The target is a bacterial (Fe-S)-binding protein.

Target sequence: MFTKRVVMRYPTKLVDKPIVSKLVKDYNLDFNILKASVTPNEEGLLVLELIGDRKNYTKAMEYLKSLHVTIQPFKHDITRNEKRCTHCGACITACPSEALVVDTKTKKILFNEKKCIACELCIPICPVRAMEMHY

Starting nanobody sequence: QVQLQESGGGLEQPGGSLRLSCATSGVTGRISLYGWYRQAPGKQRELVATFNSDAITRYADFVEGRFTISRDNAKNTVYLQMNGLRPEDTAVYYCHALIDDEDVMDLYDYWGQGTQVTVSS

Co-folded model of the target and the binder:
Amino acid sequence: MFTKRVVMRYPTKLVDKPIVSKLVKDYNLDFNILKASVTPNEEGLLVLELIGDRKNYTKAMEYLKSLHVTIQPFKHDITRNEKRCTHCGACITACPSEALVVDTKTKKILFNEKKCIACELCIPICPVRAMEMHY
Amino acid sequence: QVQLQESGGGLEQPGGSLRLSCATSGVTGRISLYGWYRQAPGKQRELVATFNSDAITRYADFVEGRFTISRDNAKNTVYLQMNGLRPEDTAVYYCHALIDDEDVMDLYDYWGQGTQVTVSS
């Protein structure tokens, strides 16, 4: 069973179109929604996990690209803007996977991206907005 | 290393014609989709036409039947025949290829450097 996570960005003219239903109906792909965001003045954002046959996935990607849907591989990169980070430690209590811990020698906050599960809980906690989500 | 090279741009009169070419080299996977995009100064890049692996074509609404995308499989080259040119067609035209890399089981986008099309007003 082929499984792939993708970031889809829709032109505003496609936001009200049944794109996801076509992936199921015409390409026999199951999906899980990992994130969806629609704003009145911006393109739509949809992060999906697609499940099915790889040939059908490839054809679905051709279809979406032919409609000017932007497809990017899902890479859930929570990153830290090191210039902004003050090492205050507020984010440690928000991190459920212990990706953010204190280095007892330097008193600096270490961010282990390998442990990060991209839950985004640390983003609103950071008083200087040093934690960012990048797709 | 995959490279796309556009050619055929230039200056033309309203109602005139141009044929754009895009040669693809360095491909080790399958070309799943070719596309032509354009970008006018101060505007976002927009899709013009696509040609998929089943030879199905799609066109943006603004094309209005004036452009034709085609492919020469032997030369790994995609073409855009542009007829009935209008001043609003003035833009840099970019070739796009979506390439299926079966080794990593993923699809990759490749872009050319662009070719200028100018239609006098």

Every structure and every effect on binding described here is computed rather than measured, and reflects how a predictive model judges the interface.

## Candidate 1

S32D plus D100E in the binder: keep or toss, binding-wise?

Prediction: Toss; binding is far worse than for the starting design, which remains the reference.

In the reference, S32 in CDR1 hydrogen-bonds to the target's E62, and D100 in CDR3 forms a salt bridge with the target's R54. The candidate cannot be placed reliably on the target. D32 may repel E62, and the longer E100 may fit R54 poorly, but their effects cannot be separated.

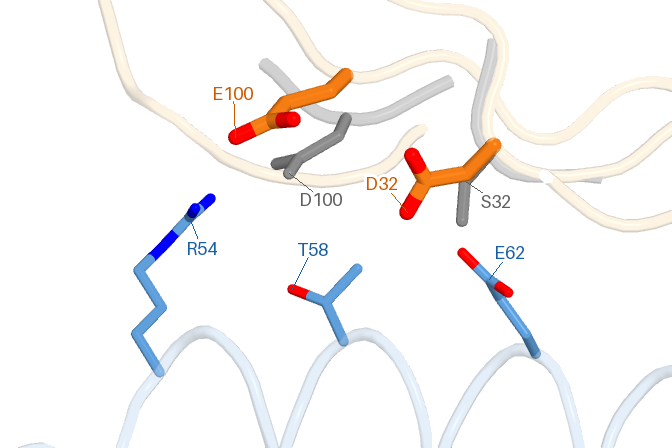
S32D and D100E overlaid on the reference pose, with old side chains in gray, new ones in orange and target residues R54, T58 and E62 in blue. Here and below, any dashes link polar atoms that lie close in one sampled model; the text counts only contacts that most of the models share.

## Candidate 2

Does the combination of D54L and D109G hurt binding?

Prediction: Yes, it hurts binding badly.

Both binder aspartates form salt bridges in the reference, D54 in CDR2 with the target's K59 and D109 in CDR3 with its K65. Neither leucine nor glycine can pair with a lysine's charge, and no dependable binding mode emerges. At least one of these aspartates probably matters.

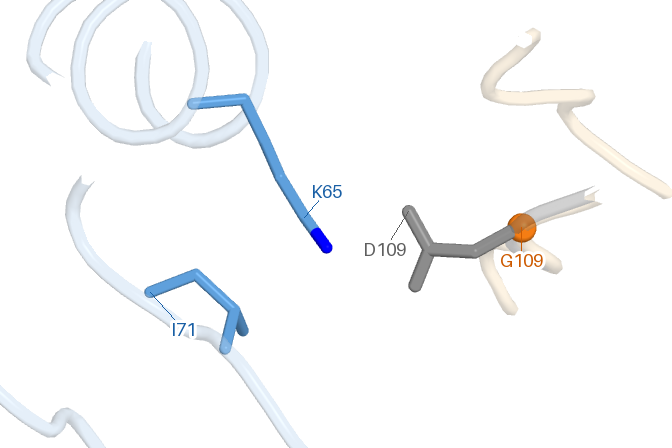
D109G overlaid on the reference pose, with target residues K65 and I71.

## Candidate 3

Relative to the reference, is the V104T candidate a tighter or a looser binder?

Prediction: Neither; affinity roughly matches the reference.

This CDR3 position makes no lasting target contact as valine or as the similarly sized threonine, which may be why the added hydroxyl matters little. The binder's N52 settles against the target's E62 without evident benefit, and the mutation is set aside.

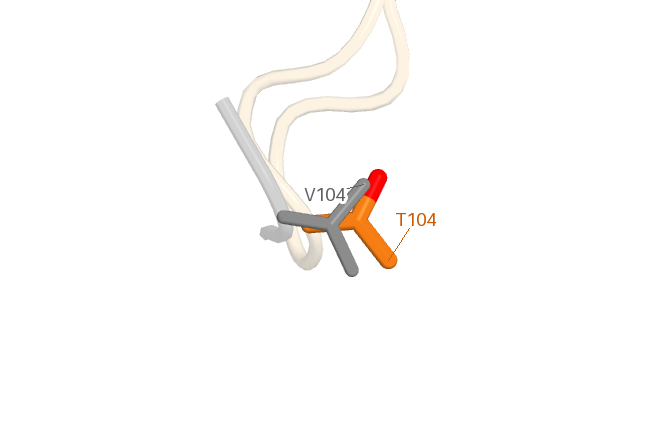
V104T, with no target residue near enough to be drawn.

## Candidate 4

Assuming the L107F candidate were built, would it beat the reference at binding the target?

Prediction: Probably not; it would fall far short.

L107 in CDR3 rests against T58 and M61 on a target helix. With phenylalanine there, the pose becomes uncertain. The larger, stiffer side chain may not fit with the rest of the binder as it stands, though there are no reliable new contacts to confirm this.

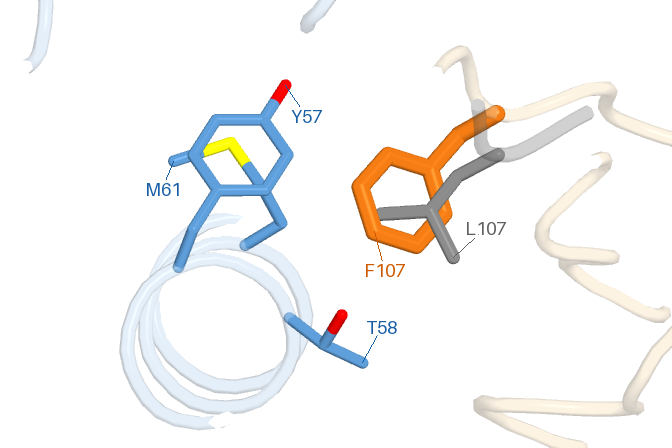
L107F with target residues Y57, T58 and M61.

## Candidate 5

Consider L98D with D109S. Does the pair raise, lower or preserve binding?

Prediction: Lowers it sharply.

Both CDR3 positions engage the target's K65 in the reference: L98 lies against it while D109 pairs with its charge. The candidate has no convincing docked arrangement. An aspartate at 98 apparently cannot make up for losing both the nonpolar contact and the original salt bridge.

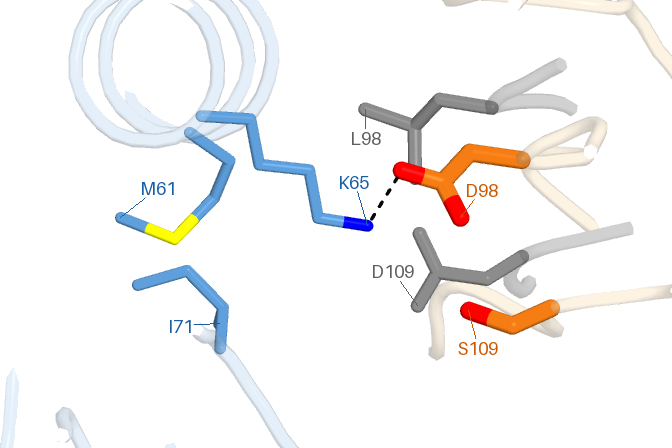
L98D and D109S with target residues M61, K65 and I71.

## Candidate 6

Does binding survive D106N intact?

Prediction: Yes, essentially intact.

D106 in CDR3 forms a salt bridge with the target's K4, and the neutral N106 hydrogen-bonds to the same lysine. The target's E62 also gains packing from the binder's N52 and a backbone hydrogen bond with its S53. A polar partner for K4 seems sufficient here, but with no gain, the reference keeps D106.

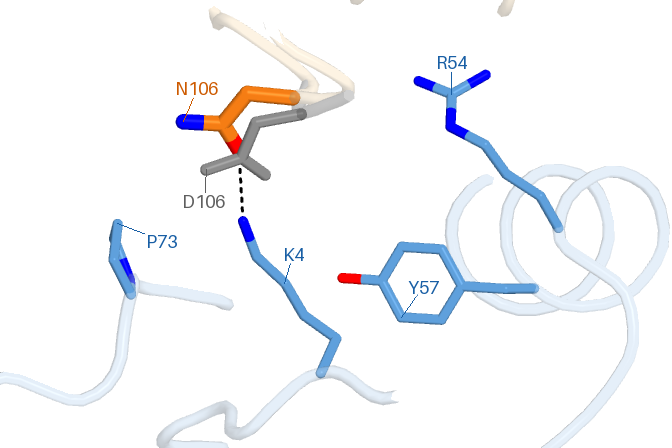
D106N with target residues K4, R54, Y57 and P73.

## Candidate 7

N52D: keep or toss, binding-wise?

Prediction: Keep; binding improves.

N52 in CDR2 only grazes the target's E62. D52 packs against it, bringing like charges together, so this contact does not readily explain the gain. The loop may sit better overall: the binder's S53 adds a backbone hydrogen bond with E62, and its R58 meets the target's Y63. This candidate becomes the reference.

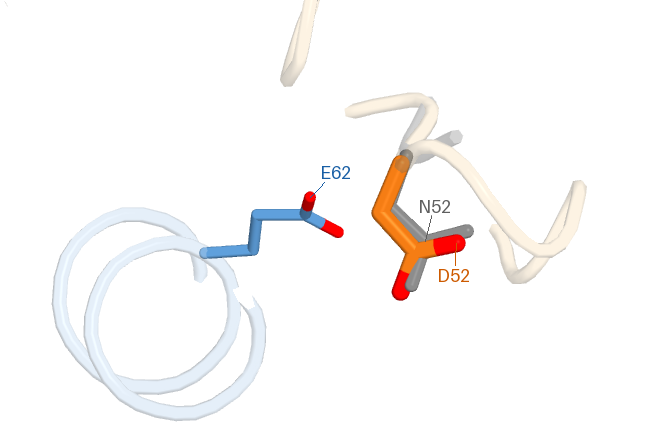
N52D with target residue E62.

## Candidate 8

Does D100L together with L107F hurt binding?

Prediction: No, it helps.

In CDR3, L100 gives up the salt bridge to the target's R54 and only skims its T58. Where L107 touches the target's M61 in the reference, F107 spreads across Y57, T58 and M61, a surface suited to an aromatic ring. The binder's L33 and H96 gain contacts with the target's E62 and K65 respectively, and its V104 gains a backbone hydrogen bond to the target's K4.

L107F alone fares very poorly in candidate 4, so context matters. Releasing the R54 bridge may let the loop accommodate the ring, although D52 is also present now. Both mutations enter the reference.

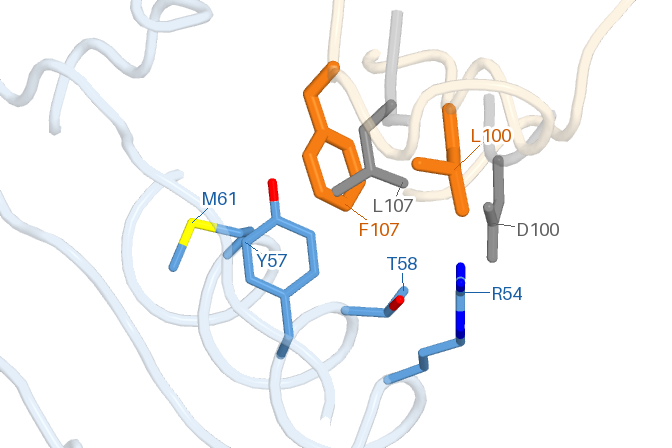
L107F and D100L with target residues R54, Y57, T58 and M61.

## Candidate 9

Relative to the reference, does the candidate with S53K and D106G bind more tightly or more loosely?

Prediction: Far more loosely.

S53 in CDR2 hydrogen-bonds to the target's K59 and E62, while D106 in CDR3 pairs with the target's K4 and touches its P73. The mutated complex has no trustworthy pose. A long, positive side chain could crowd or repel K59, and glycine leaves K4 without a side-chain partner; either or both may be responsible.

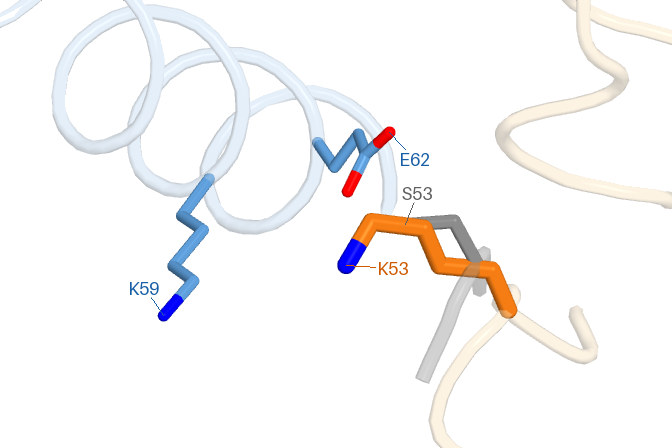
S53K with target residues K59 and E62.

## Candidate 10

If the R30S candidate were built, would it outdo the reference at binding?

Prediction: Probably not; they would be about even.

R30 in CDR1 just brushes the target's T58 and E62, and S30 makes no persistent contact. The arginine seems to contribute little, and the reference is unchanged.

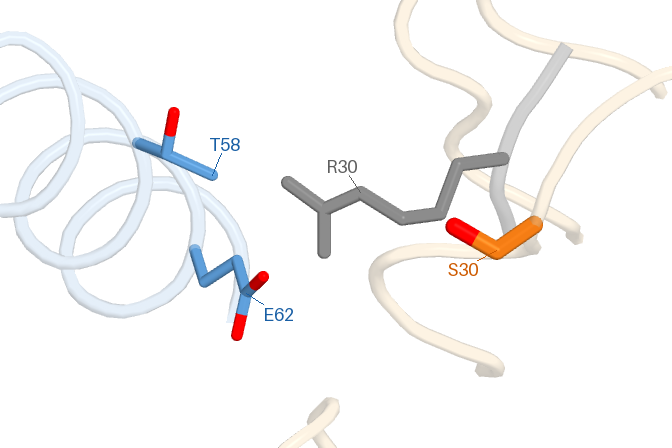
R30S with target residues T58 and E62.

## Candidate 11

Consider L98F with V104T. Do they raise, lower or preserve binding?

Prediction: They raise it.

In CDR3, L98 contacts the target's K65, whereas F98 also reaches its M61 and I71. The binder's T104 retains the backbone hydrogen bond that valine makes with the target's K4. Broader hydrophobic packing by the ring is the likelier cause, since V104T alone is neutral in candidate 3, albeit in an earlier background. Both mutations are carried into the reference.

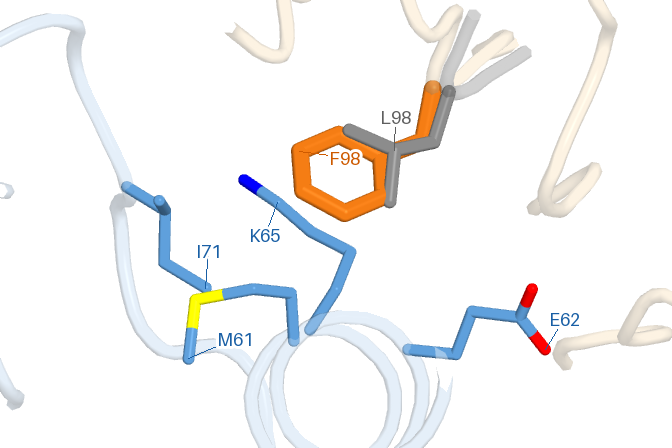
L98F with target residues M61, E62, K65 and I71.

## Candidate 12

Does binding survive F98V intact?

Prediction: No, it weakens.

Valine at this CDR3 position still touches the target's K65 but no longer reaches M61 or I71. Among other shifts, the binder's Y37 gains a hydrogen bond to the target's H68, while its H96 and Y108 lose their contacts with the target's K65 and P73. A small hydrophobic side chain appears insufficient, and F98 stays.

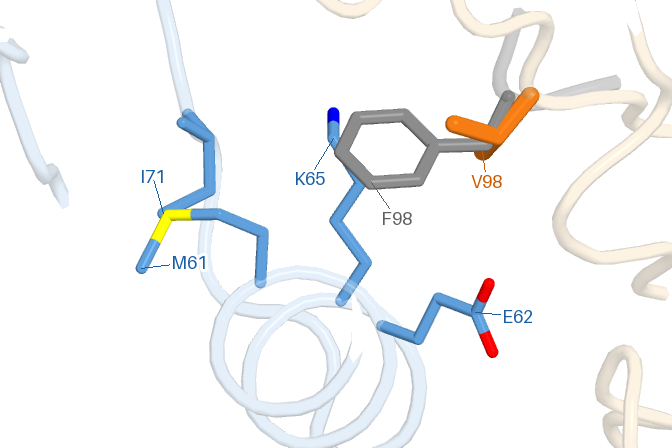
F98V with target residues M61, E62, K65 and I71.

## Candidate 13

L33I: keep or toss, as far as binding goes?

Prediction: Either; binding is about the same.

L33 in CDR1 lies against the target's E62, K65 and S66, and isoleucine keeps all but S66. The binder's Y37 and T50 also lose their packing against the target's H68 and S66, and its S53 loses the backbone hydrogen bond with E62. These contacts may be dispensable here. The reference retains L33.

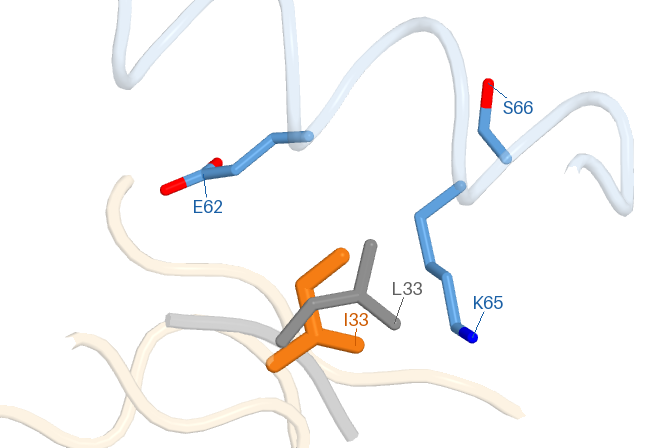
L33I with target residues E62, K65 and S66.

## Candidate 14

Does F98Q hurt binding?

Prediction: Yes, it does.

Like valine, glutamine at this CDR3 position contacts the target's K65 and misses M61 and I71. The binder's F107 picks up I71, but its S32 loses the hydrogen bond to the target's E62, and its L47 parts from the target's H68. A flexible polar chain seems a poor substitute for a broad nonpolar ring, so F98 is retained.

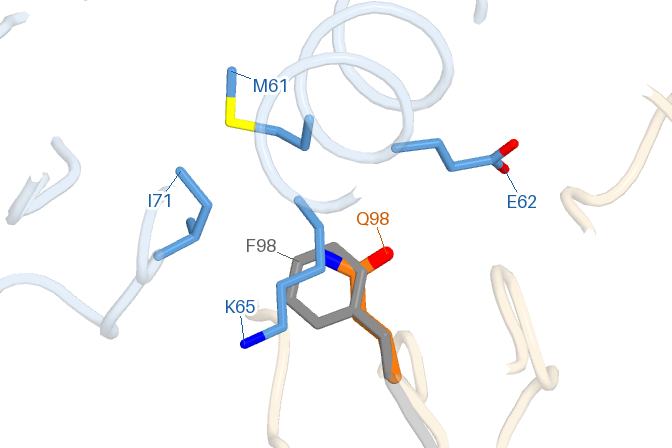
F98Q with target residues M61, E62, K65 and I71.

## Candidate 15

Compared with the reference, is the S32N candidate a tighter or a looser binder?

Prediction: Neither; affinity is about level with the reference.

At this CDR1 position, asparagine touches and hydrogen-bonds to the target's E62 just as serine does, suggesting that either neutral donor serves. The binder's R30 comes near the target's K59, a like charge, at no apparent net cost. S32N is not carried forward.

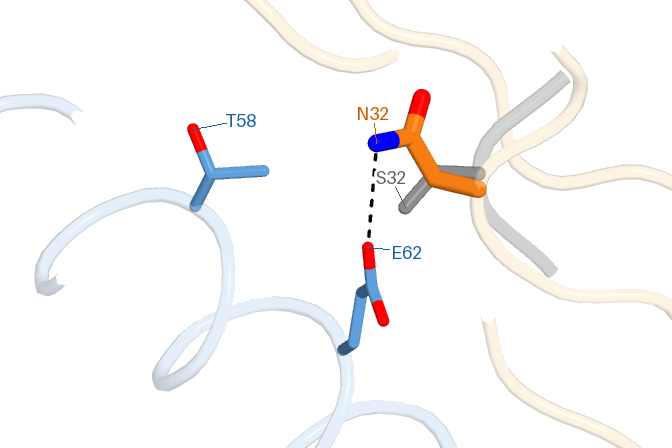
S32N with target residues T58 and E62.

## The best design

Candidate 11 is the best overall, carrying N52D, L98F, D100L, V104T and L107F. It is predicted to bind far better than the starting design, and its interface is modelled with confidence.

Final sequence: QVQLQESGGGLEQPGGSLRLSCATSGVTGRISLYGWYRQAPGKQRELVATFDSDAITRYADFVEGRFTISRDNAKNTVYLQMNGLRPEDTAVYYCHAFILDEDTMDFYDYWGQGTQVTVSS

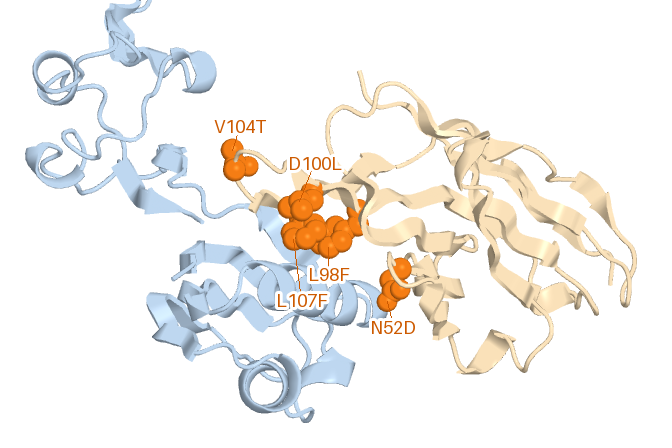
The whole final complex, with the target in pale blue, the binder in pale orange and side chains that differ from the start as orange spheres.

## What this target wants from a binder

The predictions favor aromatic side chains in CDR3 around the target's M61. The binder's F98 spans the target's M61, K65 and I71, and its F107 covers Y57, T58 and M61. F107 is favored only in company with L100 and D52, so these are best kept together.

Around the rings, the favored designs keep acidic partners for the target's lysines: the binder's D54 for K59 and D109 for K65, though both are only ever replaced in double mutations. Opposite the target's K4, binder position 106 accepts aspartate or, at least in the starting design, asparagine. Near the target's E62, the predictions favor small neutral hydrogen-bond donors, with serine or asparagine at binder position 32 and serine at 53. The binder's D52 is favored there too, despite its charge. Binder positions 30, 33 and 104 tolerate the substitutions tried.

The predictions argue against valine or glutamine in place of the binder's F98, and against introducing F107 on its own. With less certainty about the individual cause, they also disfavor aspartate at 32 or 98, glutamate at 100, lysine at 53, glycine at 106, and removal of the acids at 54 and 109.